Editing a nanobody against an Lrp/AsnC ligand binding domain

Target, an Lrp/AsnC ligand binding domain-containing protein from Rhodobacterales: MSTCVFIQIRCKPGTTYRVAEEIALRELHSELYSTSGDFDLLMKVYIPGGEDVGKYINDRLLDIDGIERSLTTMTYKVF

Starting nanobody (VHH): DVQLVESGGGLVQPGGSLRLSCAYSGSTSSVKGVDWYRQAPGKERELVAGIIIRGGSGADSTNYADSVKGRFTISRDSAKNTVYLQMNSLKPEDTAVYYCNANTVRGLELDSYWGQGTQVTVSS

Modelled complex:
């Protein structure tokens, strides 16, 4: 069973489209949006069952150039 | 928090070499990657080279911008919390302020921290 998480990403100045393109190239997301506020991107990701969520996400984001900060929010129930 | 101090910049002639150092301190166990960026006047800051720190028996992973491949080498001294950028065959277009950037991981949070930069000037 997969786990659904939402990831907010703040990008370094001028890098948002490059970061979004890299996320798409790596096929990391099920949905990816640009957003207003303190973060630039919101990404929905399904994580395969049995994975360490933190490790899974960080292994796939750590080497993307242009990310200043990311925060992952766990989900539990869909209404 | 992580603090970074760059050193080793200076003035060199085309074809010369410099070695930059990035020493990081503070919450060093959370540091999982260190990158070198550079910014020339009027230009955006750009990635030059990066190293991903592998724990245990794994070798570190390195990557380079196309413009510096074969001329620059990134390396790490695991005992000193220090990352180096060896810059050979320097060209005038390598003139920039060079910054190191540490990527940290804590649970579900990824952050990065910047040094203050070191100037490299390659004069023709």
């Amino acid at each position: 069973m997969s786990t659904c998480v939402f990831i907010q990403i703040r990008c370094k100045p001028g890098t948002t489209y490059r970061v979004a393109e890299e996320i798409a190239l790596r096929e990391l997301h099920s949905e990816l949006y640009s957003t207003s506020g303190d973060f630039d991107l919101l990404m929905k990701v399904y994580i395969p069952g049995g994975e360490d969520v933190g490790k899974y996400i960080n292994d796939r984001l750590l080497d993307i150039d242009g990310i200043e900060r990311s925060l992952t929010t766990m989900t539990y129930k869909v209404f | 928090d992580v603090q970074l101090v760059e050193s080793g910049g200076g003035l060199v002639q085309p074809g010369g070499s410099l070695r930059l150092s990035c020493a990081y301190s503070g919450s060093t166990s959370s540091v999982k990657g260190v990158d070198w960026y550079r910014q020339a006047p009027g230009k955006e800051r750009e990635l030059v080279a990066g190293i991903i720190i592998r724990g245990g028996s794994g070798a570190d992973s390195t990557n380079y911008a196309d413009s510096v491949k074969g001329r620059f080498t990134i390396s790490r001294d695991s005992a000193k919390n220090t990352v180096y950028l060896q810059m050979n065959s320097l060209k005038p277009e390598d003139t920039a302020v060079y910054y190191c950037n540490a990527n940290t991981v804590r649970g579900l949070e990824l952050d990065s921290y910047w040094g203050q930069g070191t100037q490299v000037t390659v004069s023709s």

The target site includes helix residues such as N58, D59, L61 and L62, a strand running through E68 to M74, and loop residues such as D63 and D65. Numbering is sequential along each chain, with no antibody scheme, and every edit is in the binder. All structures and outcomes here are computed from models of the interface, not measured. The starting design has no reliably predicted binding position.

1. In which direction does V105N/L108K/L110T push binding? Prediction: Downward. These edits replace hydrophobic CDR3 side chains with polar or charged ones, which may remove surface useful for packing. Neither the start nor the mutant docks reliably, so contacts cannot test that idea.

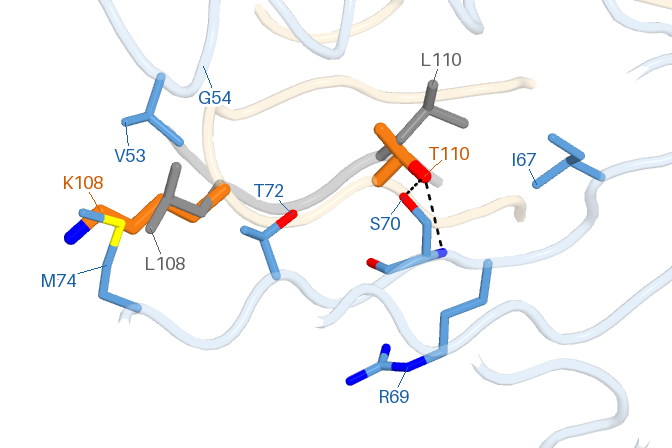
L110T and L108K near target V53, G54, S70, T72 and M74, with old side chains in gray, new ones in orange and target residues in blue. Here and below, any dashes link polar atoms that lie close in one sampled model; only those that persist from model to model count as bonds in the text.

2. Is N101A/D111N an upgrade? Prediction: No, a downgrade. The mutant gives up a polar group at 101 and a negative charge at 111, both in CDR3. Its placement is still uncertain, leaving no contacts to explain the decline.

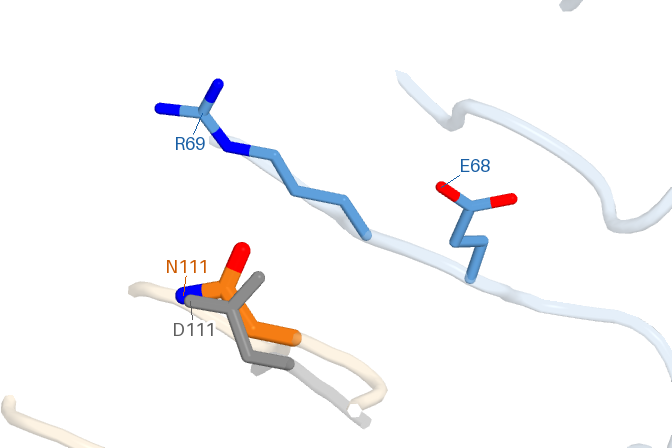
D111N with target E68 and R69.

3. Does L110T/S112N make the binder less sticky toward the target? Prediction: Yes, less sticky. In CDR3, leucine becomes a smaller polar residue and serine a larger one. Again there is no dependable model of the complex to interpret, and the start remains the best design so far.

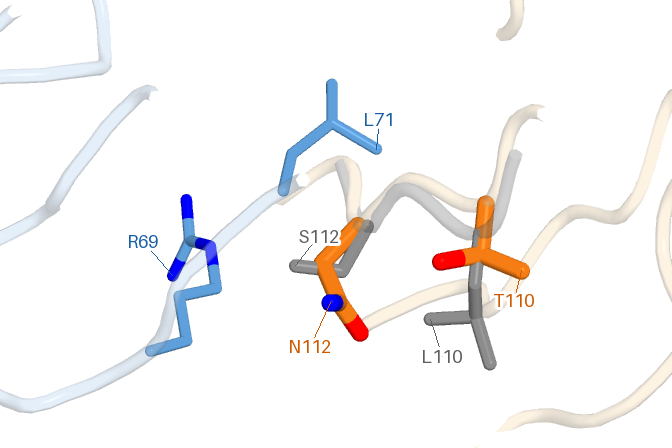
L110T and S112N near target R69 and L71, with the old binder overlaid on the new pose.

4. Which way does R54K/D111Q move binding? Prediction: Upward. The binder now has a credible position on the target. In CDR3, Q111 hydrogen-bonds to target R69 and packs against it, while the binder's K54, in CDR2, makes no lasting contact. Glutamine's longer, neutral side chain may suit this spot beside the acidic target E68, though the edits are not tested separately. Both carry forward.

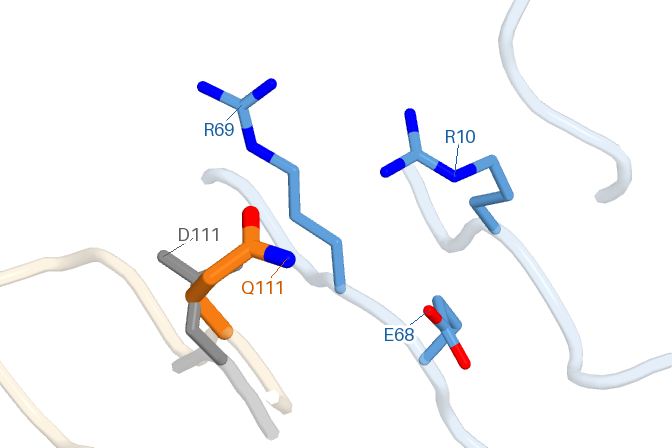
D111Q with target R10, E68 and R69.

5. Is L110D an improvement? Prediction: No, a large step down. In the best design so far, L110 of CDR3 packs against target L61 and L62 while its backbone hydrogen-bonds to that of target S70. With aspartate, the binder no longer docks reliably. A short, charged side chain is probably a poor partner for those leucines.

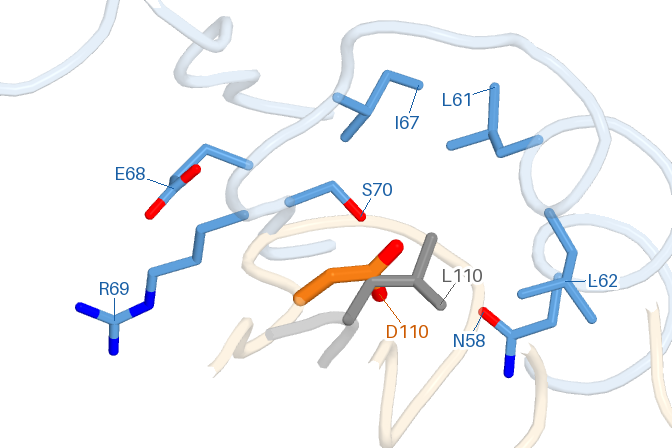
L110D near target L61, L62 and S70, with the mutant overlaid on the earlier design's pose.

6. With G107T/L110R/Q111N, does the binder lose stickiness? Prediction: Yes, a great deal. Beforehand, G107 makes a backbone hydrogen bond to target N58, L110 rests on the target leucines, and Q111 engages target R69. The mutant cannot be placed with confidence. Charge at 110 is a plausible cause, but added bulk at 107 or shorter reach at 111 could also contribute.

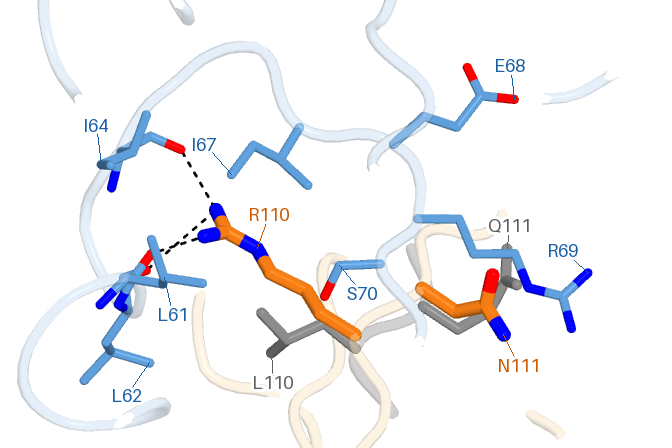
L110R and Q111N near target L61, L62, E68, R69 and S70.

7. Where does V105Y take binding? Prediction: Downward. V105 in CDR3 packs against N58 on the target helix, and with tyrosine the docking becomes uncertain. The aromatic ring may be too large for a space that accommodates valine.

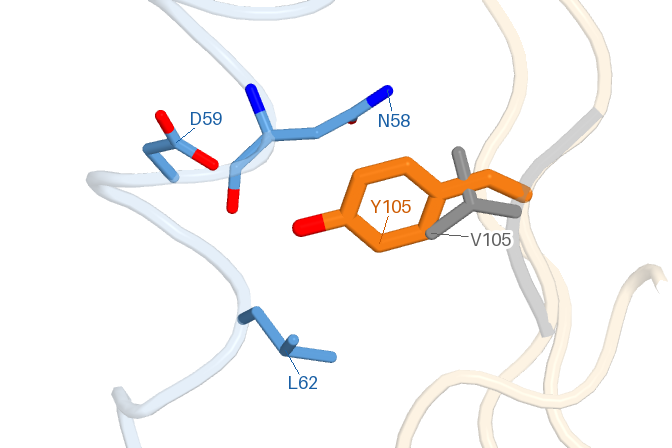
V105Y with target N58, D59 and L62.

8. Does N103K count as an upgrade? Prediction: Yes, an upgrade. N103 in CDR3 only grazes target K12, L62 and I67, whereas K103 hydrogen-bonds to the backbone of target L62. Lysine's reach and terminal amine probably account for the gain, which comes even though framework Y37 loses its hydrogen bond to target K12. N103K joins the best design so far.

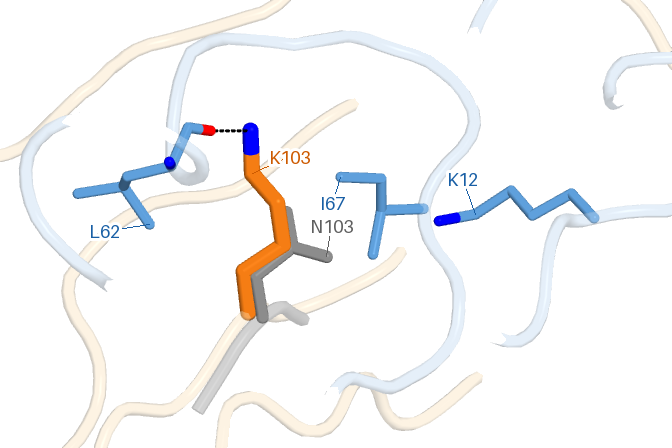
N103K with target K12, L62 and I67.

9. Is the K103R/Q111Y mutant less sticky? Prediction: Yes, less sticky. R103 keeps the hydrogen bond to the target L62 backbone and adds a salt bridge with target D65. Y111 still packs on target R69 but loses glutamine's hydrogen bond to it. Elsewhere, binder L108 gains a backbone hydrogen bond to target T72, and binder S112 packs on target E68. The contacts do not readily explain the decline, and they show that an added salt bridge does not guarantee a better prediction.

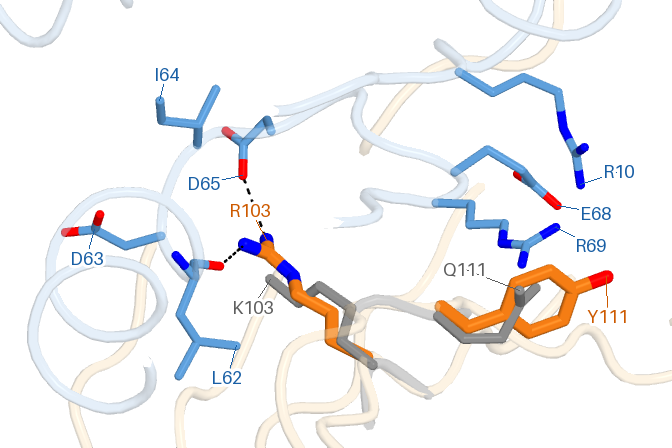
K103R and Q111Y near target L62, D65, E68 and R69.

10. In which direction does G33R/I52R/S112A shift binding? Prediction: Sharply upward. In CDR1, G33 has no steady contact, while R33 packs on target L62 and D63 and forms a salt bridge with D63. In CDR2, R52 retains isoleucine's packing on target L62 and D63, adds packing and a backbone contact at D59, and forms salt bridges with both aspartates. Arginine seems well suited here, laying its long stem along leucine while its charged tip meets the acids. In CDR3, A112 keeps the backbone pairing with target E68 and packs against it, giving up serine's other hydrogen bonds. Binder Y37 now packs on target D65, Q111 trades its hydrogen bond to target R69 for one to the E68 backbone, and K103 loses its bond to target L62. The gain belongs to the edits as a group, and all three carry forward.

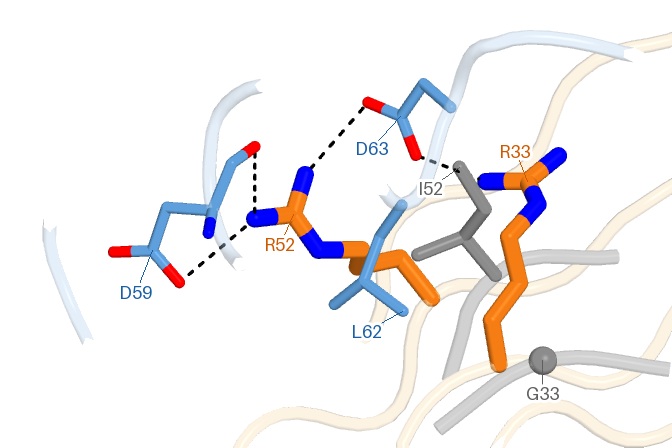
I52R and G33R with target D59, L62 and D63.

11. Is L110E a change for the better? Prediction: No, a major downgrade. E110 keeps the backbone pairing with target S70 and the packing on L62, and adds a hydrogen bond to S70, but loses target L61. Binder V105 leaves target L62, while G107 and Q111 lose their hydrogen bonds to target N58 and E68. New bonds from binder R52 and K103 to the target backbone evidently do not compensate. A charge in this hydrophobic spot appears to unsettle the surrounding loop.

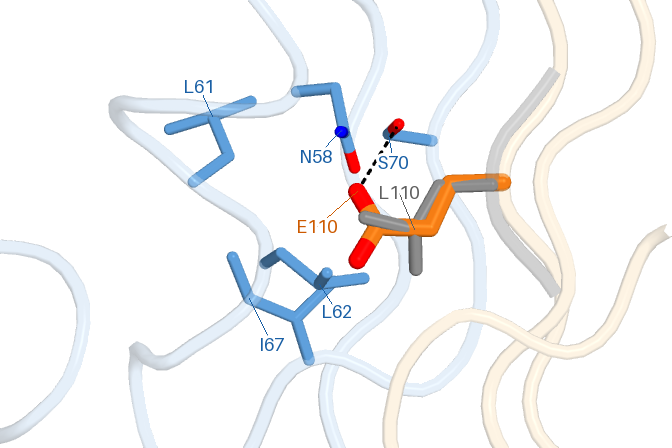
L110E with target N58, L61, L62, I67 and S70.

12. Does G107H/L108Y/E109I leave the binder less sticky? Prediction: Yes, much less. In CDR3, H107 only brushes target N58, losing glycine's backbone hydrogen bond. Y108 preserves leucine's backbone pairing with target T72 and its packing on T72 and M74, and also reaches target G54. I109 still packs on target L71 but cannot form glutamate's salt bridge with R69, although binder Q111 regains its hydrogen bond there. The lost bonds at 107 and 109 are plausible causes, but neither edit is isolated.

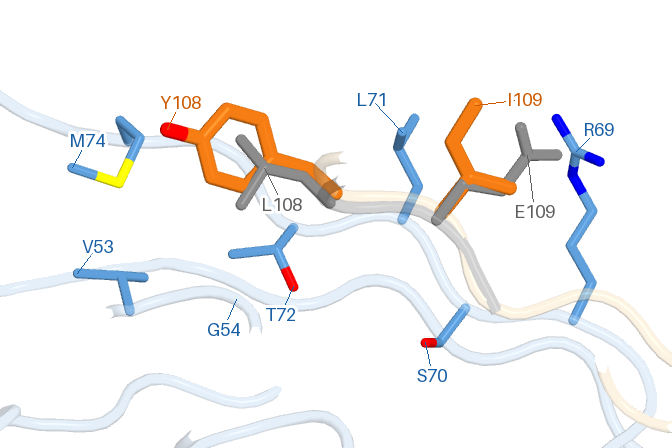
L108Y and E109I near target G54, R69, L71, T72 and M74.

13. Which way does L110V send binding? Prediction: Downward. Valine preserves the backbone pairing with target S70 but loses the packing on L61 and L62, and binder K32 also loses contact with target L62. Being hydrophobic is apparently not enough, since valine seems too short to reach the helix. The penalty is milder than with the acidic replacements.

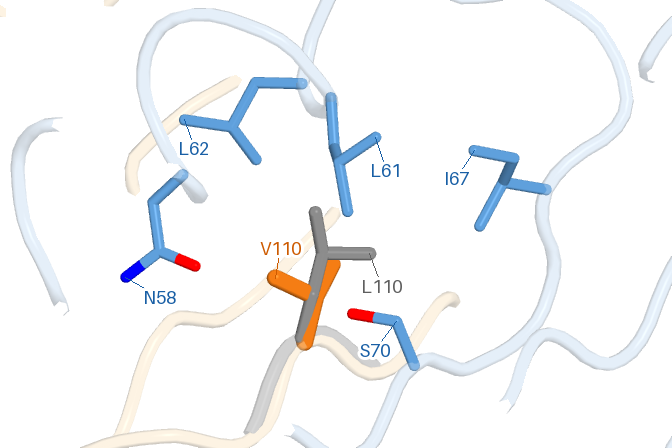
L110V with target N58, L61, L62, I67 and S70.

14. Is R33K/L110G/A112L an upgrade? Prediction: No, a steep downgrade. The mutant has no trustworthy docked position. It changes the arginine paired with target D63, removes the side chain resting on target L61 and L62, and enlarges the alanine against target E68. The single edits at 110 make glycine a likely contributor, without clearing the other changes.

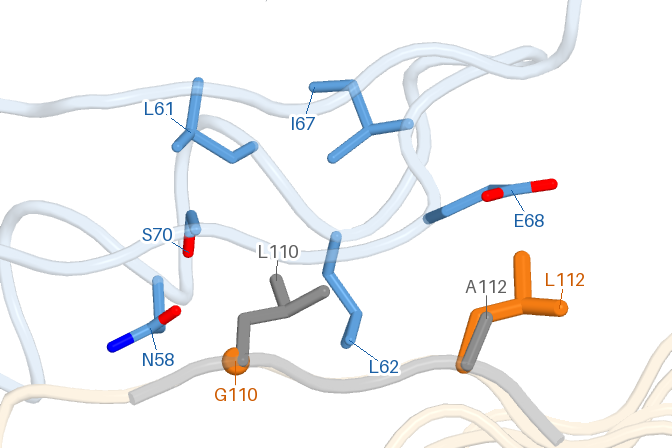
L110G and A112L near target L61, L62, E68 and S70.

15. Does stickiness drop with R52I/G107D/L108G? Prediction: Yes, sharply. Returning to isoleucine at 52 removes the charge that pairs with target D59 and D63. G107D puts an acid beside target N58, and L108G removes the side chain packed on target T72 and M74. The docking becomes unreliable, and any of these changes could be responsible.

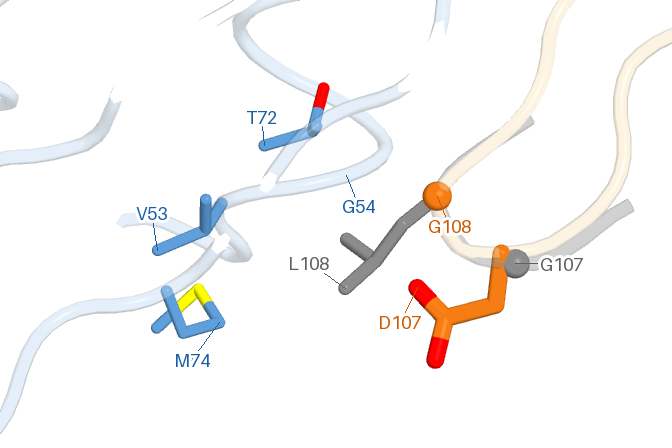
L108G and G107D near target V53, G54, T72 and M74.

16. In which direction does L110D push binding, now that K103, R33, R52 and A112 are present? Prediction: Far downward. Leucine's packing on target L61 and L62 and its backbone pairing with S70 again give way to an uncertain placement. The improvements elsewhere apparently cannot make up for aspartate here.

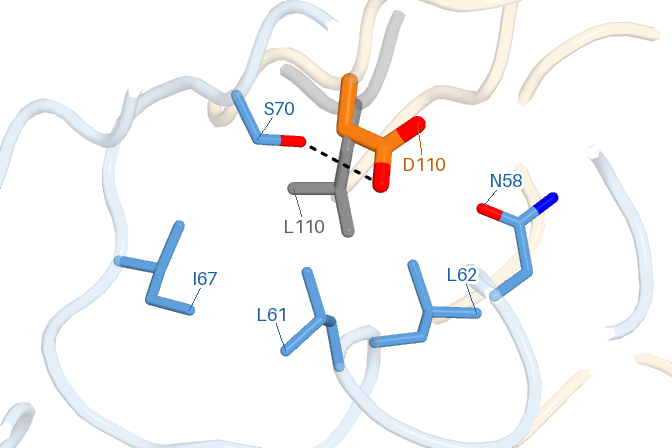
L110D with target N58, L61, L62, I67 and S70.

The best design overall is mutant 10, which carries G33R/I52R/R54K/N103K/D111Q/S112A. It has a confidently modelled interface and is predicted to bind far better than the start.

Final sequence: DVQLVESGGGLVQPGGSLRLSCAYSGSTSSVKRVDWYRQAPGKERELVAGIRIKGGSGADSTNYADSVKGRFTISRDSAKNTVYLQMNSLKPEDTAVYYCNAKTVRGLELQAYWGQGTQVTVSS

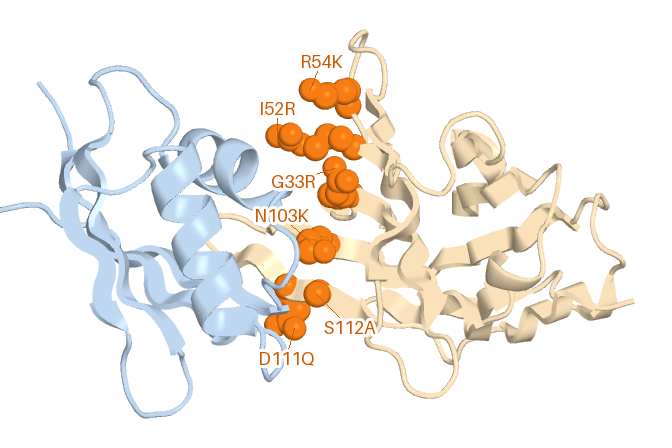
The final complex, with the target in pale blue, the binder in pale orange and side chains that differ from the start as orange spheres.

For this target, the predictions favor a CDR3 that lies along the exposed strand, with the backbones of binder residues 108, 110 and 112 paired to target T72, S70 and E68. The clearest side-chain preference is leucine at 110, hydrophobic and long enough to reach target L61 and L62. Around it, the favored design has L108 on target T72 and M74, an acidic E109 and a neutral Q111 against target R69, and a small A112 beside target E68, though these are tested only in combination.

Along the helix, the predictions favor lysine over asparagine at binder position 103 and compact valine over tyrosine at 105, with G107 retained beside target N58. Arginines at 33 and 52, introduced together, cover target L62 and complement the acidic D59 and D63 patch, while binder K32 adds packing on L62. Framework residues Y37, E44 and W114 supply polar contacts to target D65, R18 and E68, respectively, but are never varied.

The models argue against charge or shortening at 110 and against a bulky ring at 105. They also suggest caution about replacing G107, stripping the side chain from 108, or removing the charges at 52 and 109.